Nanobody mutations at the surface of a Streptomyces cupin

The surface covered here belongs to a cupin domain-containing protein from Streptomyces, and it consists of exposed β-strands with neighbouring loops and a stretch near the C-terminus. The binder is a 118-residue nanobody. All structures and effects on binding are predictions from evaluating modelled interfaces, and none is measured.

Target sequence: MTVRKIVLPPGGTTGWHYHPGRLLVVVDQGVLTHTHADLAVETLTAGNCLVEARGAEHAHIGTNLGDTPLVLHAIYFQPSPESPLAVQVAAPVASDRLAE

Starting nanobody: QVQLVESGGGLVQPGGSLRLSCAASGFTFSSYIMNWYRQVPGQGLEWVTSIGTGGTAAYADSVKGRFTVSRDNPKSTVSLQMNSLKPEDTGVYYCMANKLGFPNARHWGQGTQVTVSS

Structure prediction before any mutation:
């Protein structure tokens, strides 16, 4: 289990990435906009948390679309101590839009 | 009835510029995050940019420094200024609205074609 503090300035992003293991993200300050490879979009405010899916098919990008710093605490459940916390990838392409 | 209507697409030479617009109606525009996606022929949808309710924007690495998104909440419009266009920017550009705090509350436009070709 590894814990990290992540700070994104307004307009900042994590880049597209996936996690080999599961993780819990807690929003300490600001609003997290979380976009998935299947085009699902979640927004989380301070005091809320998100369990992120693992594996390469679940690439995602976190963005700060607010005007204050976004502060996150990430709790990583690595499959082994040698596993990276995140793997950066090129922006994925989705096969279709979700129906309205 | 919710509606998002994109406009401003067309044919442009490499290095040229276009400005896309998306007109929204039927929902409280100022409460929505606005997004641009593009679909390249033979491929799926790619995220281009998002703009928060207060006007703060984030960009895909492939367009950063060349594209600028803006919104006009009183007019219920979002715009995408595209400069230094490249052939790889060719595609159908969609605007998409999602409501803060409601992950399944989203609306899509019908798209506008952008073609960058000599």
């Amino acid at each position: 289990m590894t814990v990290r503090k992540i700070v994104l300035p307004p307009g900042g992003t994590t880049g597209w990435h996936y996690h080999p293991g599961r993780l819990l993200v807690v929003v300490d300050q600001g609003v997290l906009t979380h976009t998935h490879a299947d085009l699902a979009v979640e927004t989380l405010t301070a005091g809320n948390c998100l369990v992120e899916a693992r594996g390469a098919e679940h690439a995602h990008i976190g963005t700060n679309l607010g005007d204050t710093p976004l502060v996150l605490h990430a709790i990583y459940f690595q499959p082994s101590p040698e596993s990276p916390l995140a793997v950066q990838v090129a922006a994925p392409v989705a096969s279709d839009r979700l129906a309205e | 009835q919710v509606q998002l209507v994109e406009s401003g697409g067309g044919l442009v030479q490499p290095g040229g510029s276009l400005r896309l617009s998306c007109a929204a109606s039927g929902f409280t525009f100022s409460s929505y995050i606005m997004n641009w996606y593009r679909q390249v022929p033979g491929q799926g949808l790619e995220w281009v940019t998002s703009i928060g309710t207060g006007g703060t924007a984030a960009y895909a690495d492939s367009v950063k420094g060349r594209f600028t998104v803006s919104r006009d909440n009183p007019k219920s419009t979002v715009s995408l200024q595209m400069n230094s266009l490249k052939p790889e920017d060719t595609g159908v550009y969609y605007c998409m609205a999602n409501k803060l705090g409601f992950p399944n509350a989203r609306h899509w436009g019908q798209g506008t074609q952008v073609t960058v070709s000599s």

Numbering is sequential along each chain, with no antibody scheme applied. Initially, the binder's CDR1 and CDR2 gather around target Leu65, CDR3 lies along target Leu39 to Thr43, and the framework meets target Leu39, Ile61, Ala94 and Arg97. Every mutation is in the binder, and each mutant is compared with the parent sequence, meaning the best design up to that point.

1. The mutations are Ser50Gly, Phe102Thr and Pro103Ala. Ser50 rests against target Leu65, Phe102 has no steady partner, and Pro103 grazes target Val41. What the set does, basically, is reduce predicted binding. Thr102 gains hydrogen bonds with target Thr43, but Leu100 stops packing there and Gly50 hardly reaches target Leu65. Lost packing and a more flexible backbone may outweigh the new bonds.

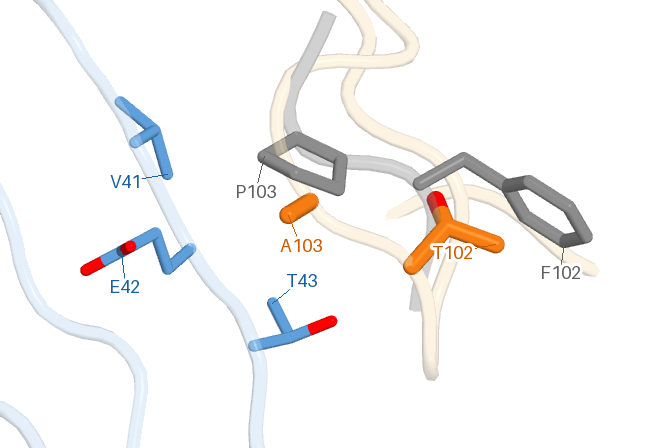
Phe102Thr and Pro103Ala beside target Val41, Glu42 and Thr43, with old side chains gray, new ones orange and target residues blue. Throughout, dashed lines are the polar contacts of just the one model drawn; the description keeps to bonds found in a majority of the models.

2. Gly52Ser, Leu100Val, Pro103Met and Arg106Lys come together. On the target, Gly52 brushes Leu65, Leu100 packs on Thr43, Pro103 grazes Val41, and Arg106 hydrogen-bonds to the Leu39 backbone. Mutant against parent sequence, the computed verdict is worse. The binder shifts, and Lys106 forms a salt bridge with target Asp96, while framework Leu45 loses its hold on target Leu39 and Ala94. The new contacts apparently fail to repay that loss.

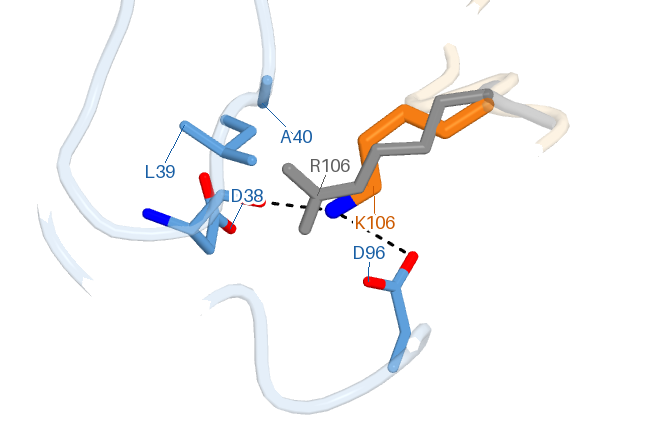
Arg106Lys near target Asp38, Leu39 and Asp96, with the old binder laid onto the new pose.

3. Arg106Lys is now made alone, replacing the arginine that bonds to the target Leu39 backbone. This mutant is expected to keep about the affinity of the parent sequence, which stays in place. Lysine makes the same hydrogen bond, so either long, positively charged donor seems adequate.

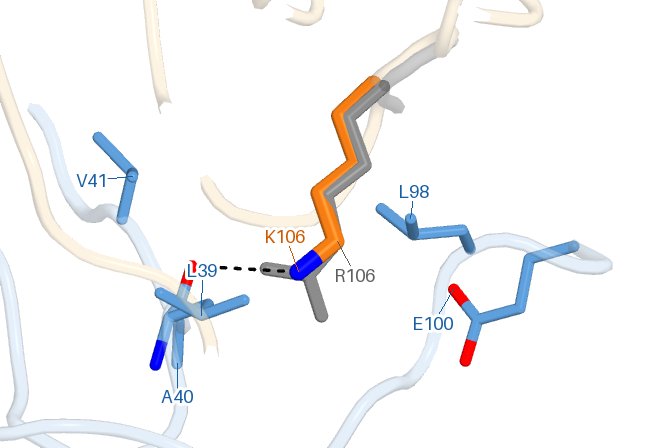
Arg106Lys beside target Leu39, Ala40 and Val41.

4. Ile33Val and Ser50Arg alter residues that lean on target Leu65, and Gly101Asn alters one whose backbone bonds to target Thr43. Their net effect is to cut predicted binding sharply. No reliable placement emerges, so new contacts cannot be read. A long, charged arginine may fit poorly beside the leucine, though it is not tested separately.

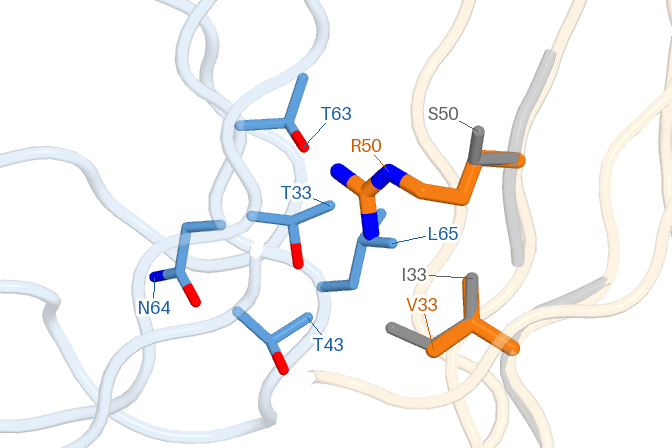
Ser50Arg and Ile33Val near target Thr63, Asn64 and Leu65, with the mutant laid onto the earlier pose.

5. Phe102Lys replaces a CDR3 ring that has no steady contact with the target. Compared with the parent sequence, the prediction is better. Lys102 only skims target Thr43, so contacts do not explain the gain; a polar side chain may simply suit an exposed position. This mutant becomes the parent sequence.

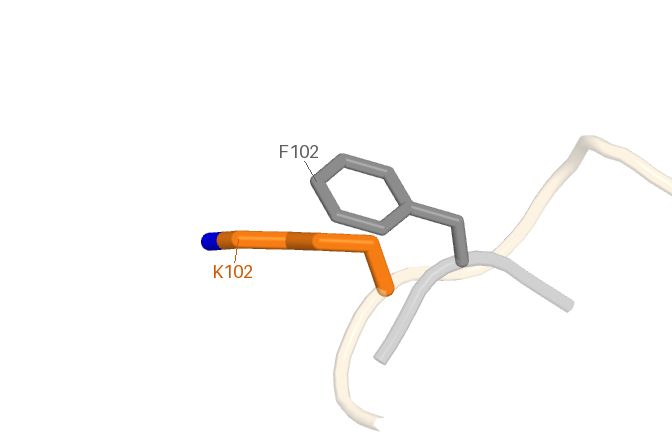
Phe102Lys, with no target residue close enough to be drawn.

6. Ile33Ala shortens a CDR1 side chain that packs against target Leu65. The mutant is predicted to lose affinity. Alanine scarcely reaches the leucine, and since this is the only mutation, the missing hydrophobic contact is the likely cause.

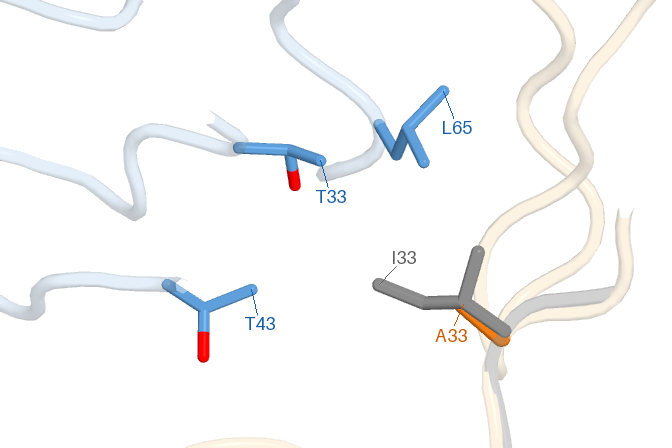
Ile33Ala beside target Thr33, Thr43 and Leu65.

7. This mutant carries Ser31Asn, Asn98Phe, Leu100Ile and Asn104Arg. Asn98 lies on target Val41 and Leu100 on target Thr43, while Ser31 and Asn104 have no steady partners. What these mutations do is boost predicted binding, and all are carried forward. Phe98 covers target Val41 and Thr43, Ile100 keeps the threonine contact, and Pro103 now settles on the valine. Nonpolar cover plausibly suits these methyl-bearing side chains, although this mutant alone cannot assign credit.

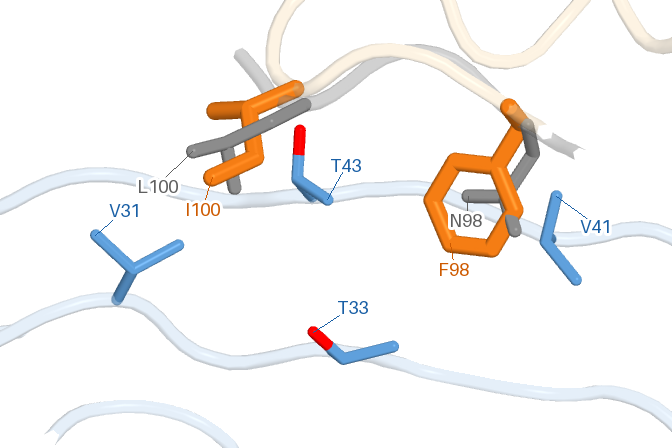
Asn98Phe and Leu100Ile against target Val31, Thr33, Val41 and Thr43.

8. Next come Ser50Ile, Ile51Leu, Phe98Tyr and Arg104Asn. On the target, Ser50 meets Leu65, Phe98 covers Val41 and Thr43, and Arg104 brushes Glu100; Ile51 has no steady contact. Set against the parent sequence, the computed result is far worse. Tyr98 hydrogen-bonds to the target Val41 backbone, but Ile100 and Pro103 lose their packing on that strand. Accommodating the hydroxyl may displace CDR3, or the bulkier Ile50 may be responsible.

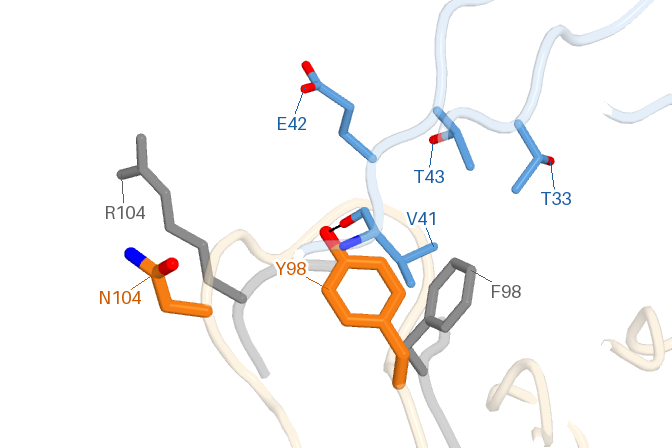
Phe98Tyr and Arg104Asn near target Val41, Glu42 and Thr43.

9. Ser50Val, Ile51Leu, Thr56Asn and Ala57Tyr all fall in CDR2. Ser50 packs on target Leu65, Ile51 has no steady partner, and Ala57 grazes target Gly11 and Leu65. Thr56 fits against target Pro10, Leu65 and Gly66 and bonds to the Gly66 backbone. The mutant is expected to lose much of its affinity. Its position on the target is uncertain, perhaps because larger side chains crowd a closely fitted loop.

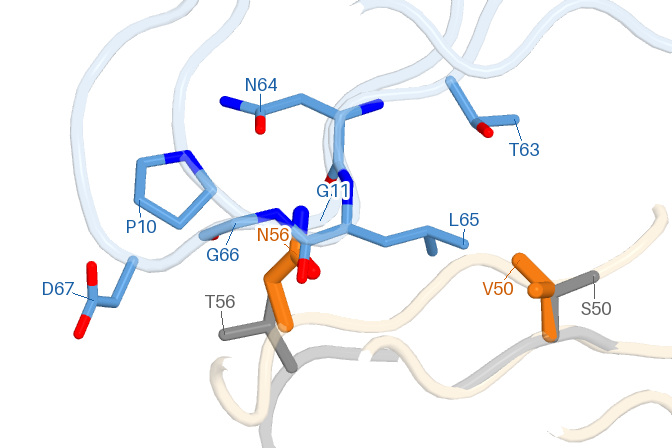
Thr56Asn and Ser50Val near target Pro10, Leu65 and Gly66, with the mutant laid onto the earlier pose.

10. Met96Ser, Lys99Glu and Lys102Asn change CDR3. Met96 just reaches target Val41, and neither lysine holds a steady contact. The effect is to strengthen predicted binding, making this the new parent sequence. None of the new side chains engages the target steadily. However, the backbone hydrogen bond to target Thr43 passes from Gly101 to Ile100, Pro103 gains packing on that threonine, and Trp108 packs on target Leu98. The benefit may be indirect, through loop shape or reduced positive charge.

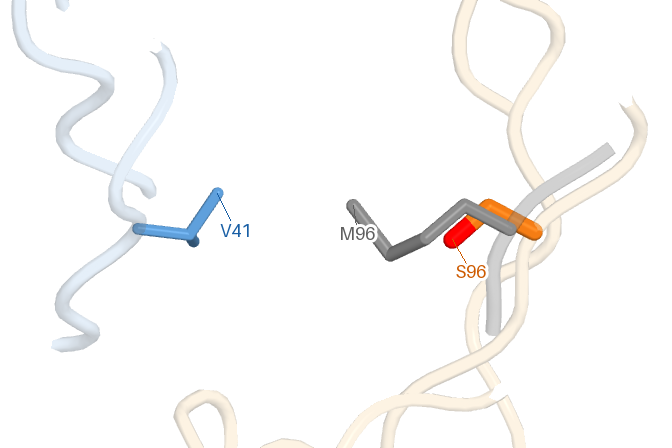
Met96Ser beside target Val41.

11. Ile33Ala, Ala57Pro, Phe98Gln and Asn102Leu are combined. Ile33 packs on target Leu65, Ala57 brushes target Gly11 and Leu65, Phe98 sits on target Val41, and Asn102 has no steady partner. Mutant versus parent sequence, the prediction is much worse. Ala33 again falls short of the leucine. Gln98 still meets the valine, but Pro103 loses target Val41 and Thr43, and the backbone bond returns to Gly101. Both patches probably suffer.

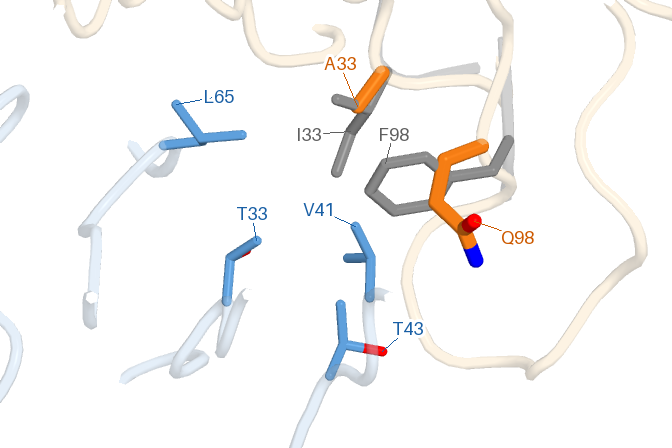
Phe98Gln and Ile33Ala near target Val41, Thr43 and Leu65.

12. Pro103Ile replaces a proline that now lies across target Val41, Glu42 and Thr43. This mutant is predicted to bind more weakly. Isoleucine packs only on target Glu42, and the backbone bond to target Thr43 slips from Ile100 to Gly101. Hydrophobicity alone seems insufficient: the proline ring probably also holds the loop in shape.

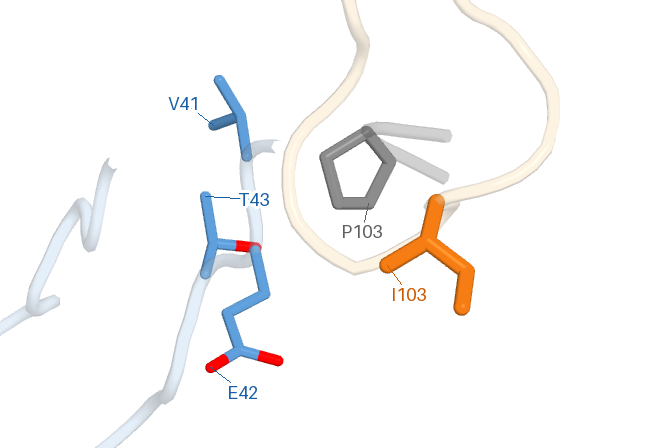
Pro103Ile against target Val41, Glu42 and Thr43.

13. The mutations are Gly52Ile, Ala57Gln, Ile100Asn and Arg104Phe. On the target, Gly52 and Ala57 skim Leu65, Ala57 also skims Gly11, Ile100 packs on and bonds to Thr43, and Arg104 grazes Val41. Together they lower predicted binding greatly, and the model finds no dependable arrangement. Added bulk in CDR2 and lost nonpolar cover at position 100 are both plausible causes.

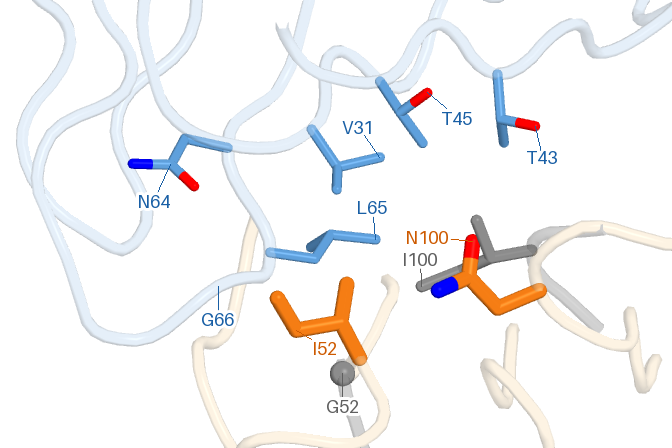
Ile100Asn and Gly52Ile near target Val31, Thr43 and Leu65, with the mutant laid onto the earlier pose.

14. Ile33Val, Thr56Pro, Phe98Ile and Ile100Arg each replace an interface residue. Ile33 and Thr56 pack on target Leu65, with Thr56 also meeting target Pro10 and bonding to Gly66; Phe98 and Ile100 cover target Val41 and Thr43, respectively. Relative to the parent sequence, the computed outcome is far worse. Val33 barely reaches the leucine, and Pro56 has no donor for the hydrogen bond. Arg100 turns to target Val31, while Pro103 loses target Val41 and Thr43. These losses probably add up.

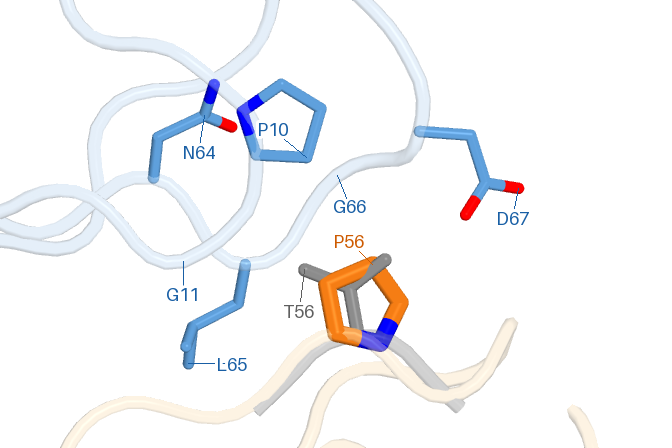
Thr56Pro beside target Pro10, Leu65, Gly66 and Asp67.

15. Phe98Asn, made alone, restores the starting residue in place of the ring on target Val41. The mutant is expected to lose a great deal of affinity. Asn98 still touches the valine, yet Pro103 lets go of target Val41 and Thr43, and Ile100 yields its backbone bond to Gly101. This isolates position 98 and suggests that phenylalanine both covers the strand and supports the surrounding loop.

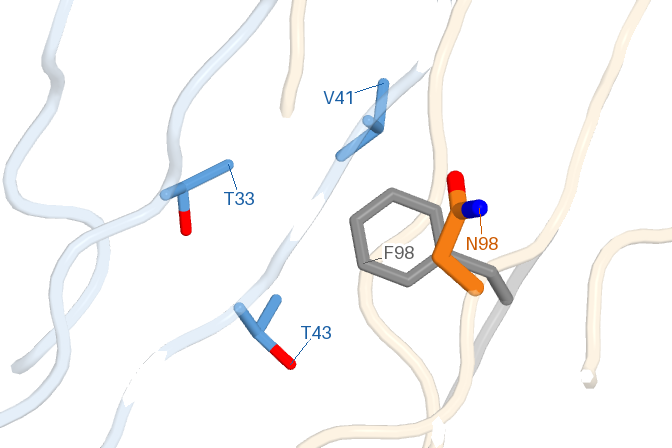
Phe98Asn near target Thr33, Val41 and Thr43.

16. This mutant combines Ile33Phe, Gly52Gln, Ala58Pro and Ile100Tyr. On the target, Ile33 packs on Leu65, Gly52 brushes it, Ala58 rests on Thr63, and Ile100 holds Thr43. What the combination does is weaken predicted binding severely. No trustworthy complex results. Every replacement is larger, so crowding is a reasonable guess, and proline may also distort the CDR2 backbone.

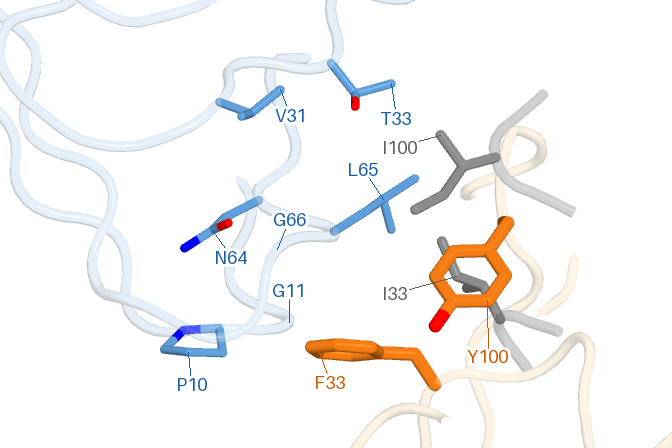
Ile33Phe and Ile100Tyr near target Pro10, Val31, Thr33 and Leu65.

17. Ile33Ala, Ile100Val and Arg106Lys are made together. Ile33 packs on target Leu65 and Ile100 on target Thr43, while Arg106 bonds to the target Leu39 backbone and lies against target Leu98. Judged against the parent sequence, the prediction is worse. The partners change entirely: Ala33 meets target Pro10, Val100 meets target Gly66 and Asp67, and Lys106 bonds to target Gly11. Trimming both isoleucines may leave too little to fix the original placement.

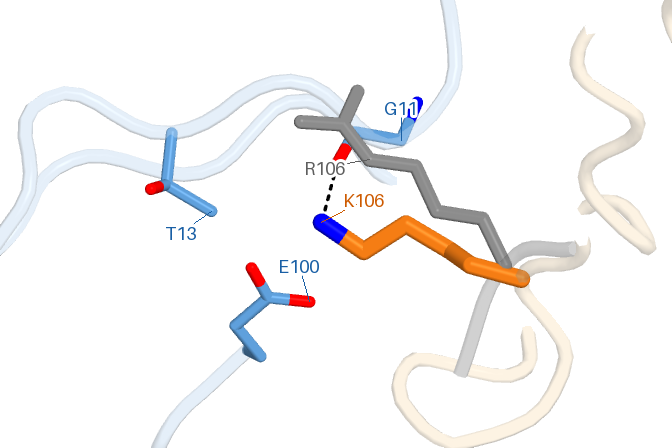
Arg106Lys near target Gly11, Thr13 and Glu100, with the old binder laid onto the new pose.

18. Ile51Leu, Ala58Ser and Phe98Tyr are chemically modest mutations. Ile51 grazes target Leu65, Ala58 packs on target Thr63, and Phe98 covers target Val41. The mutant is predicted to bind far more weakly, and its placement is unresolved. Hydroxyl groups may be costly at these nonpolar contacts. However, Tyr98 again arrives together with Leu51, so their effects cannot be separated.

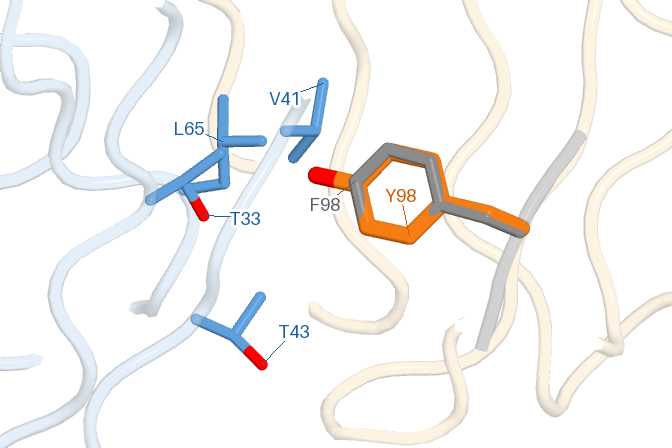
Phe98Tyr near target Thr33, Val41 and Thr43, with the mutant laid onto the earlier pose.

19. The mutations are Ile51Trp, Thr56Phe, Ala58Ser and Ile100Thr. On the target, Ile51 brushes Leu65, Thr56 packs around it and bonds to Gly66, Ala58 meets Thr63, and Ile100 holds Thr43. Their combined effect is a steep drop in predicted binding, with no credible pose. Phenylalanine cannot supply threonine's side-chain hydrogen bond, and the added rings may overfill the space around CDR2.

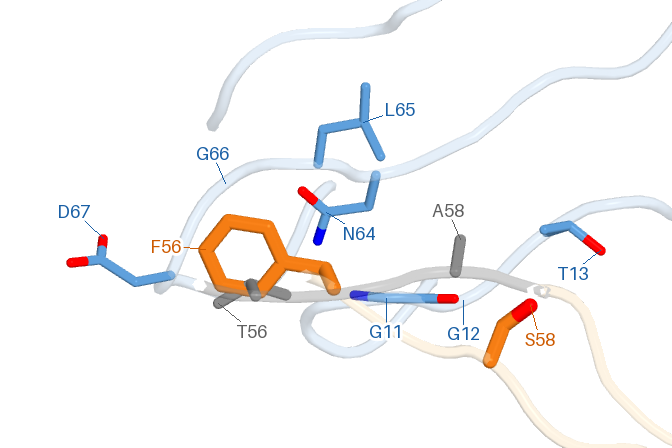
Thr56Phe and Ala58Ser near target Gly11, Leu65, Gly66 and Asp67.

The best design overall is mutant 10, which has a confidently modelled interface and is predicted to bind far better than the starting nanobody. It carries Ser31Asn, Met96Ser, Asn98Phe, Lys99Glu, Leu100Ile, Phe102Asn and Asn104Arg.

Final sequence: QVQLVESGGGLVQPGGSLRLSCAASGFTFSNYIMNWYRQVPGQGLEWVTSIGTGGTAAYADSVKGRFTVSRDNPKSTVSLQMNSLKPEDTGVYYCSAFEIGNPRARHWGQGTQVTVSS

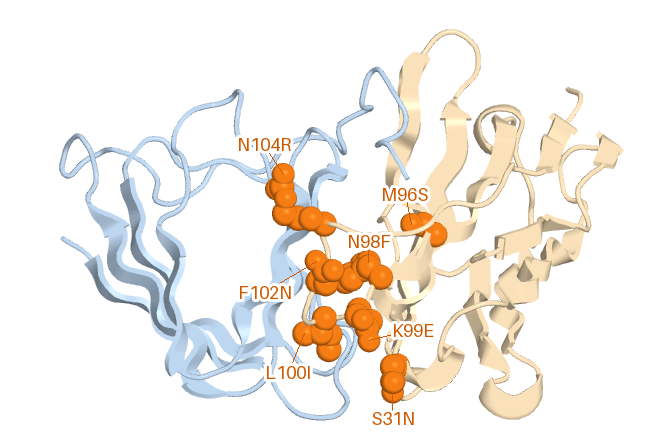
The whole final complex, with the target pale blue, the binder pale orange and side chains that differ from the start as orange spheres.

Along target Val41 to Thr43, the predictions favor nonpolar cover from a well-shaped CDR3. Binder Phe98 and Pro103 have the clearest support, because replacing either alone weakens predicted binding. Ile100 adds packing and a backbone hydrogen bond, while position 102 appears to suit a polar residue.

Around target Leu65, the predictions favor the reach of binder Ile33 beside a compact CDR2. Every mutant altering CDR2 fares worse, though always with several mutations at once, so keeping Ser50, Gly52, Thr56, Ala57 and Ala58 is the cautious choice. Thr56 offers both packing and a hydroxyl for the target Gly66 backbone.

At target Leu39, arginine or lysine at binder position 106 can supply the backbone hydrogen bond. Framework Tyr37, Leu45, Tyr94, Trp108 and Gly109 hold that leucine and the nearby target Ala94, Arg97 and Leu98, but are never varied. The changes the predictions discourage are shrinking binder Ile33, losing the rings of Phe98 or Pro103, adding bulk to CDR2, and giving up established packing for a new hydrogen bond or salt bridge.